Side-chain replacements in an antibody Fv against a YdhG-like protein

The target was a YdhG-like domain-containing protein from Bacteroidota.

Target sequence: MQKTKPKDIDEYISGFPKNIQDHLQEIRNTVKNAAPDATEAIKYDMPTFMLSGNLVHFAAFKNHIGFYPVPRNSDEFKEELSDFKGEKSTVQFSFDKPLPLDLIDRIVRYQVKKNLGK

Starting Fv, with heavy (H:) and light (L:) chains each numbered sequentially: VH: EVQLVESGGGLVQPGGSLRLSCAASGFTFDEAWMNWVRQAPGKGLEWVGQIRNTAYSDTTHYAESVKGRFTISRDDSKNSLYLQMNSLKTEDTAVYYCARLFGYFDIEEAYWGQGTTVTVSS VL: DIVMTQTPLSLSVTPGQPASISCKSSQSLQDNYGINELNWVLQKPGQSPQRLIYEASNRDSGVPDRFSGSGSGTDFTLKISRVEAEDVGVYYCMQSYDNITFGQGTKLEIK

In silico complex, binder last:
Amino acid sequence: MQKTKPKDIDEYISGFPKNIQDHLQEIRNTVKNAAPDATEAIKYDMPTFMLSGNLVHFAAFKNHIGFYPVPRNSDEFKEELSDFKGEKSTVQFSFDKPLPLDLIDRIVRYQVKKNLGK
Amino acid sequence: EVQLVESGGGLVQPGGSLRLSCAASGFTFDEAWMNWVRQAPGKGLEWVGQIRNTAYSDTTHYAESVKGRFTISRDDSKNSLYLQMNSLKTEDTAVYYCARLFGYFDIEEAYWGQGTTVTVSS
Amino acid sequence: DIVMTQTPLSLSVTPGQPASISCKSSQSLQDNYGINELNWVLQKPGQSPQRLIYEASNRDSGVPDRFSGSGSGTDFTLKISRVEAEDVGVYYCMQSYDNITFGQGTKLEIK
């Protein structure tokens, strides 16, 4: 349960029940592995990774984790992302299902290329 | 299609109370930071307050001019935002807008409702 | 309590000519990551507001490229390279660094 504005990702995660903390830590570690040069931040009161600007954001909500941005218009990802709720650049990972860590890894690597290859 | 529809405006005497509602559709409401913004007749835009949805705890923030008198709440199961206005003053007379001022990734998708009019007059 | 000050408050422009609006904040809007949390909003006559620019210089989708934002820290500028009739309305700067504050607005008219 998040009660106050967090200073960093550790403080953000510590505000949740254990099972949600585990999910958040899995995503955080997946992002770190996919983007080792990215730095951690808190923006819009949510975990953010920075690499030449904003790289990815994620947050826990009542029934899901939100993850942004995702490349829904990319031929590589659009079929796979169509299985997930969200807006045009966002995705929801329901707590009722295992986190798709391989998909998250691939999305982060895509976003790294986009941020660095512009 | 995104819609934000405000309701509950009307005429009220100074010292009175009024509750505004905003019905949202077409976007992920339960992830959004939602705002109330008002505009007095012939005047500019004034931010009233914001409610954030950071999982299990909704954090609210208010302009000094309304702090202690106005309360923002949300019901994510109904995709609805509320503004409870107490101890109303004539200077609270305005059109009140419901708004998502920022999208998730940066602020590319902002949405505003059509507004509902509140008149505080003897 | 960030105060936003716009100049001019009114602007009358011949179609096809440029326009420039200044916005100054009482404190820096640049965050620890170098991002300026300054937005430009347009309210056309009889309409709800619409955002034009975010993070000082990024155009929203569908905003014509004749609109450009610039500036950093406390000093920001919105420029319209060639004003068109559809550009009439009131332009506000809006900071999102600490809560939300609007400037007084700049009314743009065609002469």
């Amino acid at each position: 349960m998040q009660k106050t504005k967090p200073k960093d990702i550790d403080e953000y995660i510590s505000g949740f029940p254990k099972n949600i903390q585990d999910h958040l830590q899995e995503i955080r570690n997946t992002v770190k592995n996919a983007a080792p040069d990215a730095t951690e931040a808190i923006k819009y009161d949510m975990p953010t990774f920075m690499l030449s600007g904003n790289l990815v954001h994620f947050a826990a909500f009542k029934n899901h984790i939100g993850f942004y941005p995702v490349p829904r218009n990319s031929d590589e990802f659009k079929e796979e992302l169509s299985d997930f709720k969200g807006e045009k650049s966002t995705v929801q990972f329901s707590f009722d299902k295992p986190l798709p860590l391989d998909l998250i890894d691939r999305i982060v690597r895509y976003q790294v290329k986009k941020n660095l290859g512009k | 299609e995104v819609q934000l529809v405000e309701s509950g405006g009307g005429l009220v005497q100074p010292g009175g109370s009024l509750r505004l509602s905003c019905a949202a559709s077409g976007f992920t409401f339960d992830e959004a930071w939602m705002n109330w913004v008002r505009q007095a007749p012939g005047k500019g835009l004034e931010w009233v307050g914001q409610i954030r949805n950071t999982a299990y705890s909704d954090t609210t923030h208010y302009a000094e001019s309304v702090k202690g008198r106005f309360t923002i709440s949300r019901d994510d199961s109904k995709n609805s935002l509320y503004l409870q206005m107490n101890s109303l003053k004539t200077e609270d007379t305005a059109v009140y807008y419901c708004a998502r001022l920022f999208g998730y990734f940066d602020i590319e998708e902002a949405y505003w409702g059509q507004g509902t009019t509140v008149t505080v007059s003897s | 309590d960030i105060v936003m000050t716009q100049t001019p408050l009114s602007l009358s422009v011949t179609p096809g000519q440029p326009a420039s609006i200044s916005c100054k904040s009482s404190q820096s809007l640049q965050d620890n990551y170098g991002i300026n949390e300054l937005n430009w909003v347009l309210q056309k006559p009889g309409q709800s507001p619409q955002r034009l620019i975010y993070e000082a210089s990024n155009r929203d989708s569908g905003v014509p490229d004749r609109f450009s934002g610039s500036g950093s820290g406390t000093d920001f500028t919105l420029k319209i390279s060639r004003v068109e009739a559809e550009d009439v309305g009131v332009y506000y700067c809006m900071q999102s660094y600490d809560n939300i504050t609007f400037g007084q607005g700049t009314k743009l008219e065609i002469k």

All structures and outcomes below were predicted by a model, and none was measured in an experiment.

Design 1. The replacement H:N53->H was made in CDR-H2, where the asparagine only grazed target F61. With the histidine, the modelled complex appeared about as stable as that of the parent sequence, the best design so far, which was kept. The new ring rested against F61, but this closer contact seemed to add little.

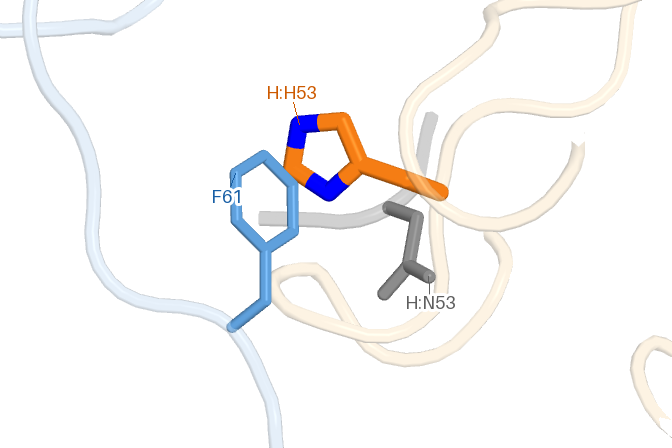
H:N53->H beside target F61, with the old side chain in gray, the new one in orange and the target in blue. These views use one predicted model apiece and draw its polar contacts as dashes; the text goes by what most predictions agree on, which may be fewer bonds.

Design 2. H:E31->V replaced a CDR-H1 glutamate that lay against target F61 and Y68 and hydrogen-bonded to target H64 and Y68. Modeling suggested that the binder lost much of its affinity, and the replacement was dropped. No reliable bound arrangement emerged. Valine is short and its side chain cannot accept hydrogen bonds, so it probably removed an important polar anchor.

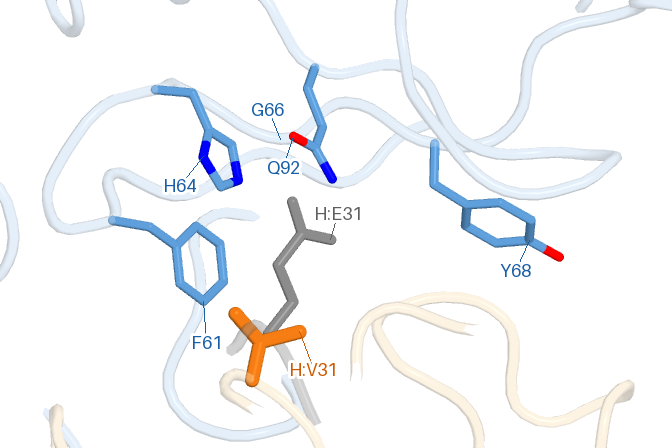
H:E31->V with target F61, H64, G66, Y68 and Q92.

Design 3. H:D30->E lengthened a CDR-H1 side chain that just brushed target F61 and H64. The binder bearing it was predicted to engage the target more tightly than the parent sequence did, and the replacement was carried forward. The glutamate settled against target H64. Its extra methylene likely supplied the reach that aspartate lacked while preserving the charge.

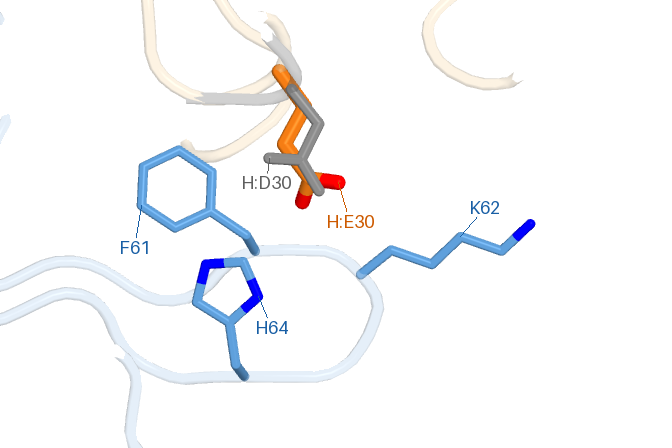
H:D30->E with target F61, K62 and H64.

Design 4. H:W33->F was paired with H:D58->E. The CDR-H1 tryptophan had leaned on target Y44 and D45, while the CDR-H2 aspartate had no persistent contact. In terms of predicted binding, the pair was a large step backward from the parent sequence and was discarded. The binder could not be placed with confidence. Losing the broad indole surface was a plausible cause, although neither replacement was tested alone.

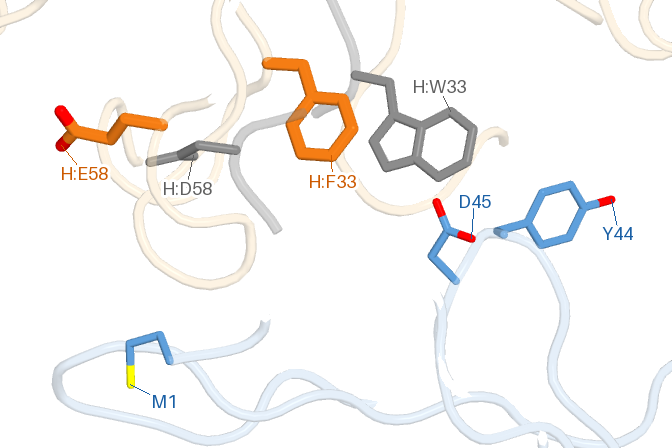
H:W33->F and H:D58->E with target M1, Y44 and D45.

Design 5. H:N53->H was tried with H:E30 present, a background in which the asparagine already sat against target F61. According to the model, it likely had no appreciable effect on binding, and the parent sequence stood. Histidine kept the same contact, suggesting that F61 accommodated either side chain about equally. H:E31 also came near the like-charged target E87.

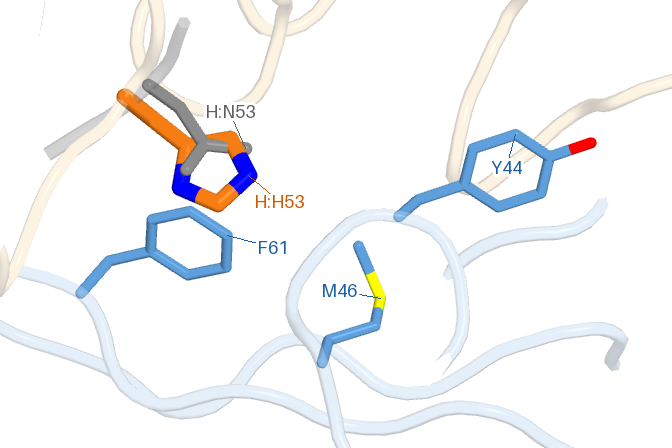
H:N53->H with target Y44, M46 and F61.

Design 6. H:T28->Y in CDR-H1 was combined with H:T54->F in CDR-H2. H:T28 had made a backbone hydrogen bond to target E87 and a hydrogen bond to target Q92, whereas H:T54 had no steady partner. Carrying both replacements, the computed complex appeared far less stable than with the parent sequence, and neither was kept. The tyrosine spread over target K85, G86, E87 and Q92, retaining the E87 bond and bonding to the G86 backbone instead of Q92. The phenylalanine met target F61 and K62. Meanwhile, H:E31 gained a bond to Q92 but lost its packing against target Y68, so the added bulk may have disturbed that anchor.

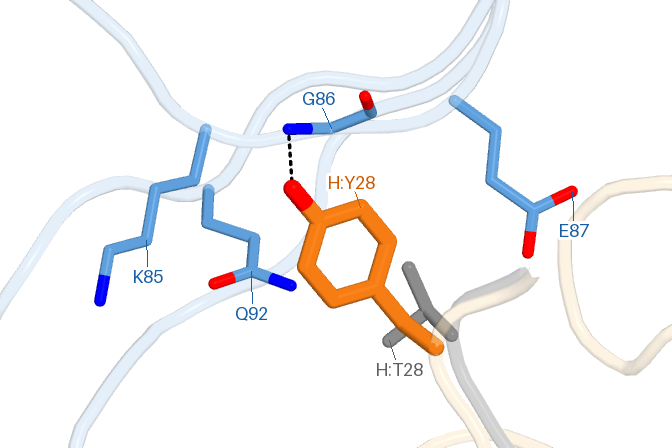
H:T28->Y with target K85, G86, E87 and Q92.

Design 7. H:E31->M and H:Y56->R were introduced together. The glutamate had contacted target F61 and hydrogen-bonded to target H64 and Y68, and the CDR-H2 tyrosine had rested on target P6, Y12 and D45. Modeling suggested a large loss of affinity, leaving the parent sequence in place. Methionine lay against target M46, F61, G66 and Y68 without the hydrogen bonds, and arginine only skimmed the tyrosine's former patch. The binder shifted, gaining hydrogen bonds at H:T28 and H:E30 but breaking the salt bridge from L:D31 to target K43. As with valine, a nonpolar side chain seemed a poor substitute for H:E31, though the arginine may have contributed.

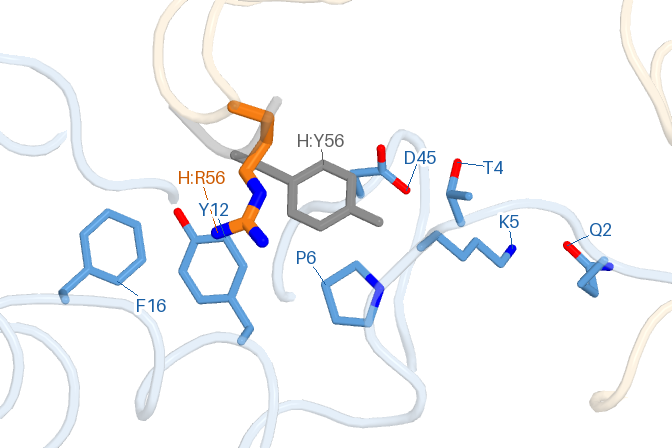
H:Y56->R with nearby target residues, including P6, Y12, F16 and D45.

Design 8. H:W33->Y replaced the tryptophan lying against target Y44 and D45. This binder was expected to engage the target less tightly than the parent sequence did, and was set aside. Tyrosine touched and hydrogen-bonded to D45 but no longer packed against Y44. Elsewhere, H:I107 reached target Y68 and L:E55 bonded to Y44. These gains apparently did not make up for the larger ring's aromatic contact.

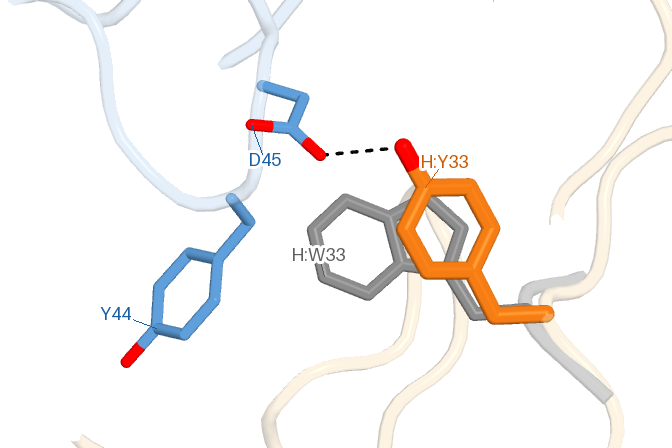
H:W33->Y with target Y44 and D45.

Design 9. H:W33->F was combined with L:Y33->F. The tryptophan had covered target Y44 and D45, and the CDR-L1 tyrosine had lain across target A41, K43 and M50. For computed binding, this was a step back from the parent sequence, which was retained. H:F33 made only glancing contact with Y44, and L:F33 kept A41 and M50 but lost K43. Although L:E37 gained a hydrogen bond to Y44, reduced coverage by either smaller side chain could have explained the result.

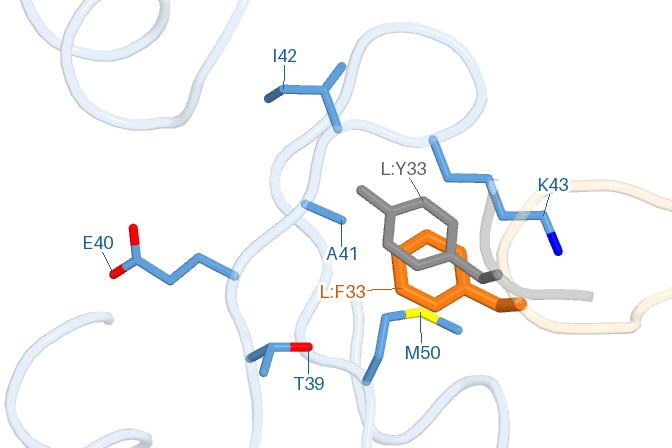
L:Y33->F with nearby target residues, including A41, K43 and M50.

Design 10. L:Y33->Q alone replaced the ring that spanned target A41, K43 and M50. The model indicated that it likely diminished binding relative to the parent sequence, and it was not adopted. Glutamine held only A41. A flexible amide presumably could not match a flat ring against the methionine and the aliphatic stem of the lysine.

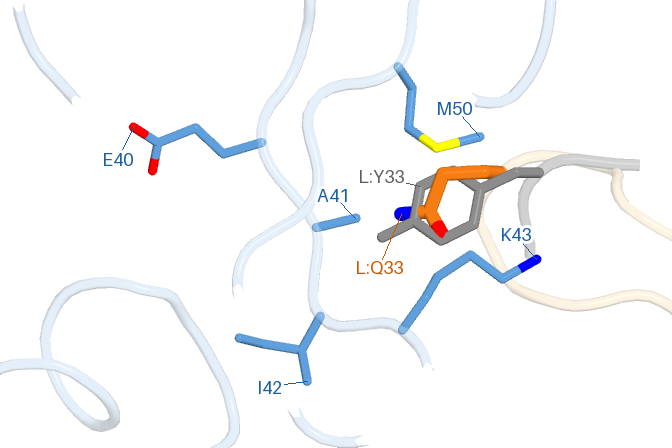
L:Y33->Q with target E40, A41, I42, K43 and M50.

Design 11. H:Y104->P and H:F105->S changed adjacent CDR-H3 aromatics. Both had contacted target Y68, and the phenylalanine had also reached target Y44, M46 and H57. With this pair, the predicted complex appeared more stable than that of the parent sequence, and both were carried forward. Proline and serine each touched Y68, while L:I35 gained contact with target M50 and L:E55 hydrogen-bonded to target N54. Smaller residues may have let the light chain settle closer, or proline may have stiffened the loop. Their separate contributions were unresolved.

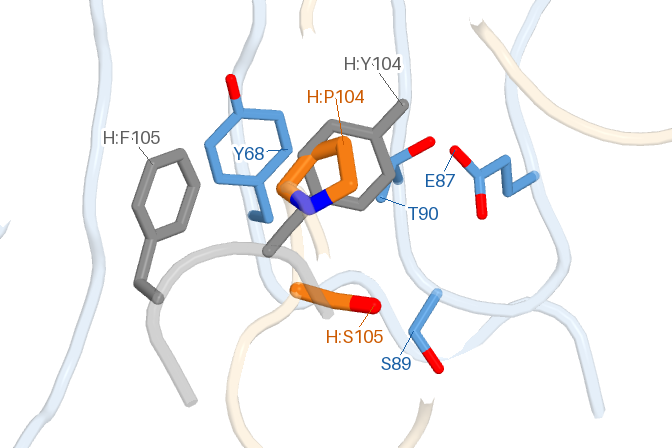
H:Y104->P and H:F105->S with target Y68, E87, S89 and T90, the old binder overlaid on the new pose.

Design 12. H:T28->K was paired with H:Y56->M. In the current parent sequence, the threonine had touched target E87 and made a backbone hydrogen bond to it, and the tyrosine had contacted target Q2, F16 and I20. Modeling pointed to a steep fall in affinity, and the pair was dropped. Lysine lay against target G86 and Q92 without the E87 bond, and methionine met target D45. H:E31 gained a bond to Q92, but H:E30 lost its packing on target H64. As in design 6, a larger residue in place of H:T28 may have unsettled CDR-H1, though neither design isolated that position.

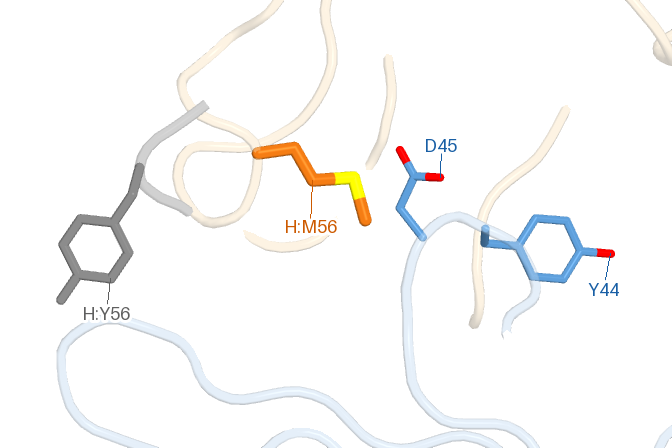
H:Y56->M with target Y44 and D45, the old binder overlaid on the new pose.

Design 13. H:A55->G in CDR-H2 accompanied H:I107->L in CDR-H3. The alanine had rested on target F61, and the isoleucine had no lasting contact. The resulting binder was predicted to hold the target more tightly than the parent sequence did, and both replacements were kept. Glycine only brushed target Q2 and K3, as leucine did target P69 and S89, which hardly explained the gain. The benefit may have been indirect: H:E30 bonded to the backbone of target K62, H:Y56 met target D45, and H:E109 formed a salt bridge with target K88.

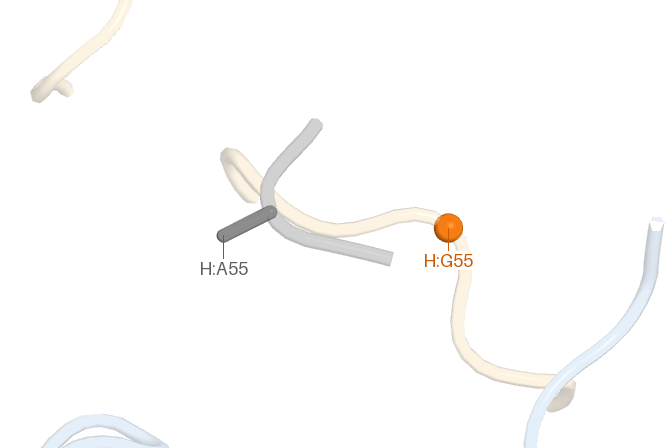
H:A55->G, the old binder overlaid on the new pose, with no target residue near enough to be drawn.

Design 14. H:W33->Y and L:Y33->D replaced the rings that had covered target Y44 and D45 and target A41, K43 and M50, respectively. In predicted binding, this was a major step backward from the parent sequence, and it was discarded. The binder shifted, and H:Y56 lost contact with target K3. H:Y33 offered only a hydrogen bond to D45, while L:D33 formed a salt bridge with K43 but gave up A41 and M50. The new polar contacts apparently could not compensate for the lost aromatic packing.

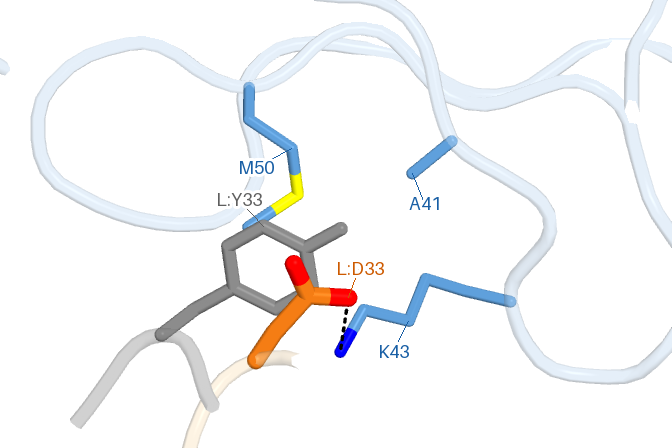
L:Y33->D with target A41, K43 and M50.

The best overall was design 13, carrying H:D30->E, H:A55->G, H:Y104->P, H:F105->S and H:I107->L. Its predicted binding was far better than that of the starting Fv, and its interface was modelled with confidence.

Final sequence: VH: EVQLVESGGGLVQPGGSLRLSCAASGFTFEEAWMNWVRQAPGKGLEWVGQIRNTGYSDTTHYAESVKGRFTISRDDSKNSLYLQMNSLKTEDTAVYYCARLFGPSDLEEAYWGQGTTVTVSS VL: DIVMTQTPLSLSVTPGQPASISCKSSQSLQDNYGINELNWVLQKPGQSPQRLIYEASNRDSGVPDRFSGSGSGTDFTLKISRVEAEDVGVYYCMQSYDNITFGQGTKLEIK

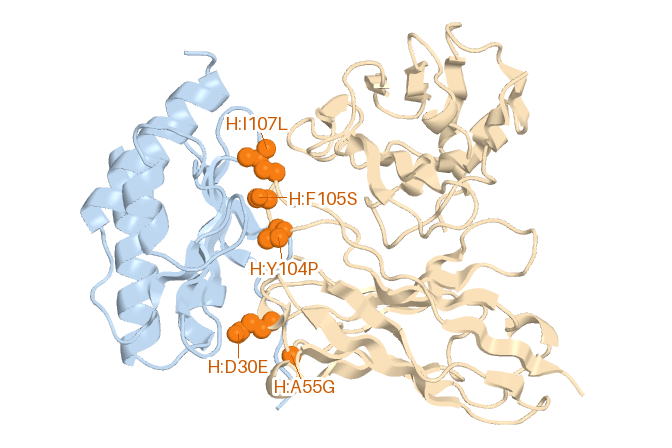
The final complex, with the target in pale blue, the binder in pale orange and side chains that differ from the start as orange spheres.

Against this target, the predictions favored glutamates at H:30 and H:31 facing the patch formed by target F61, H64 and Y68, where reach and hydrogen bonding seemed to matter. They favored tryptophan at H:33 over target Y44 and D45, and tyrosine at L:33 across target A41, K43 and M50. The compact H:T28 bonded to target E87 and Q92, and H:Y56 lay along target K3 to P6. Salt bridges joined H:R52, H:D58, H:R100, H:E109 and L:D31 to target D45, K5, E87, K88 and K43, respectively, though none was probed alone. H:P104 with H:S105 beside target Y68, and H:G55 with H:L107, were favored as pairs, while H:53 tolerated asparagine or histidine. The predictions disfavored a nonpolar residue at H:31 and smaller or more polar substitutes at H:33 and L:33. On the weaker evidence of paired replacements, they also disfavored enlarging H:T28 or giving up the ring of H:Y56.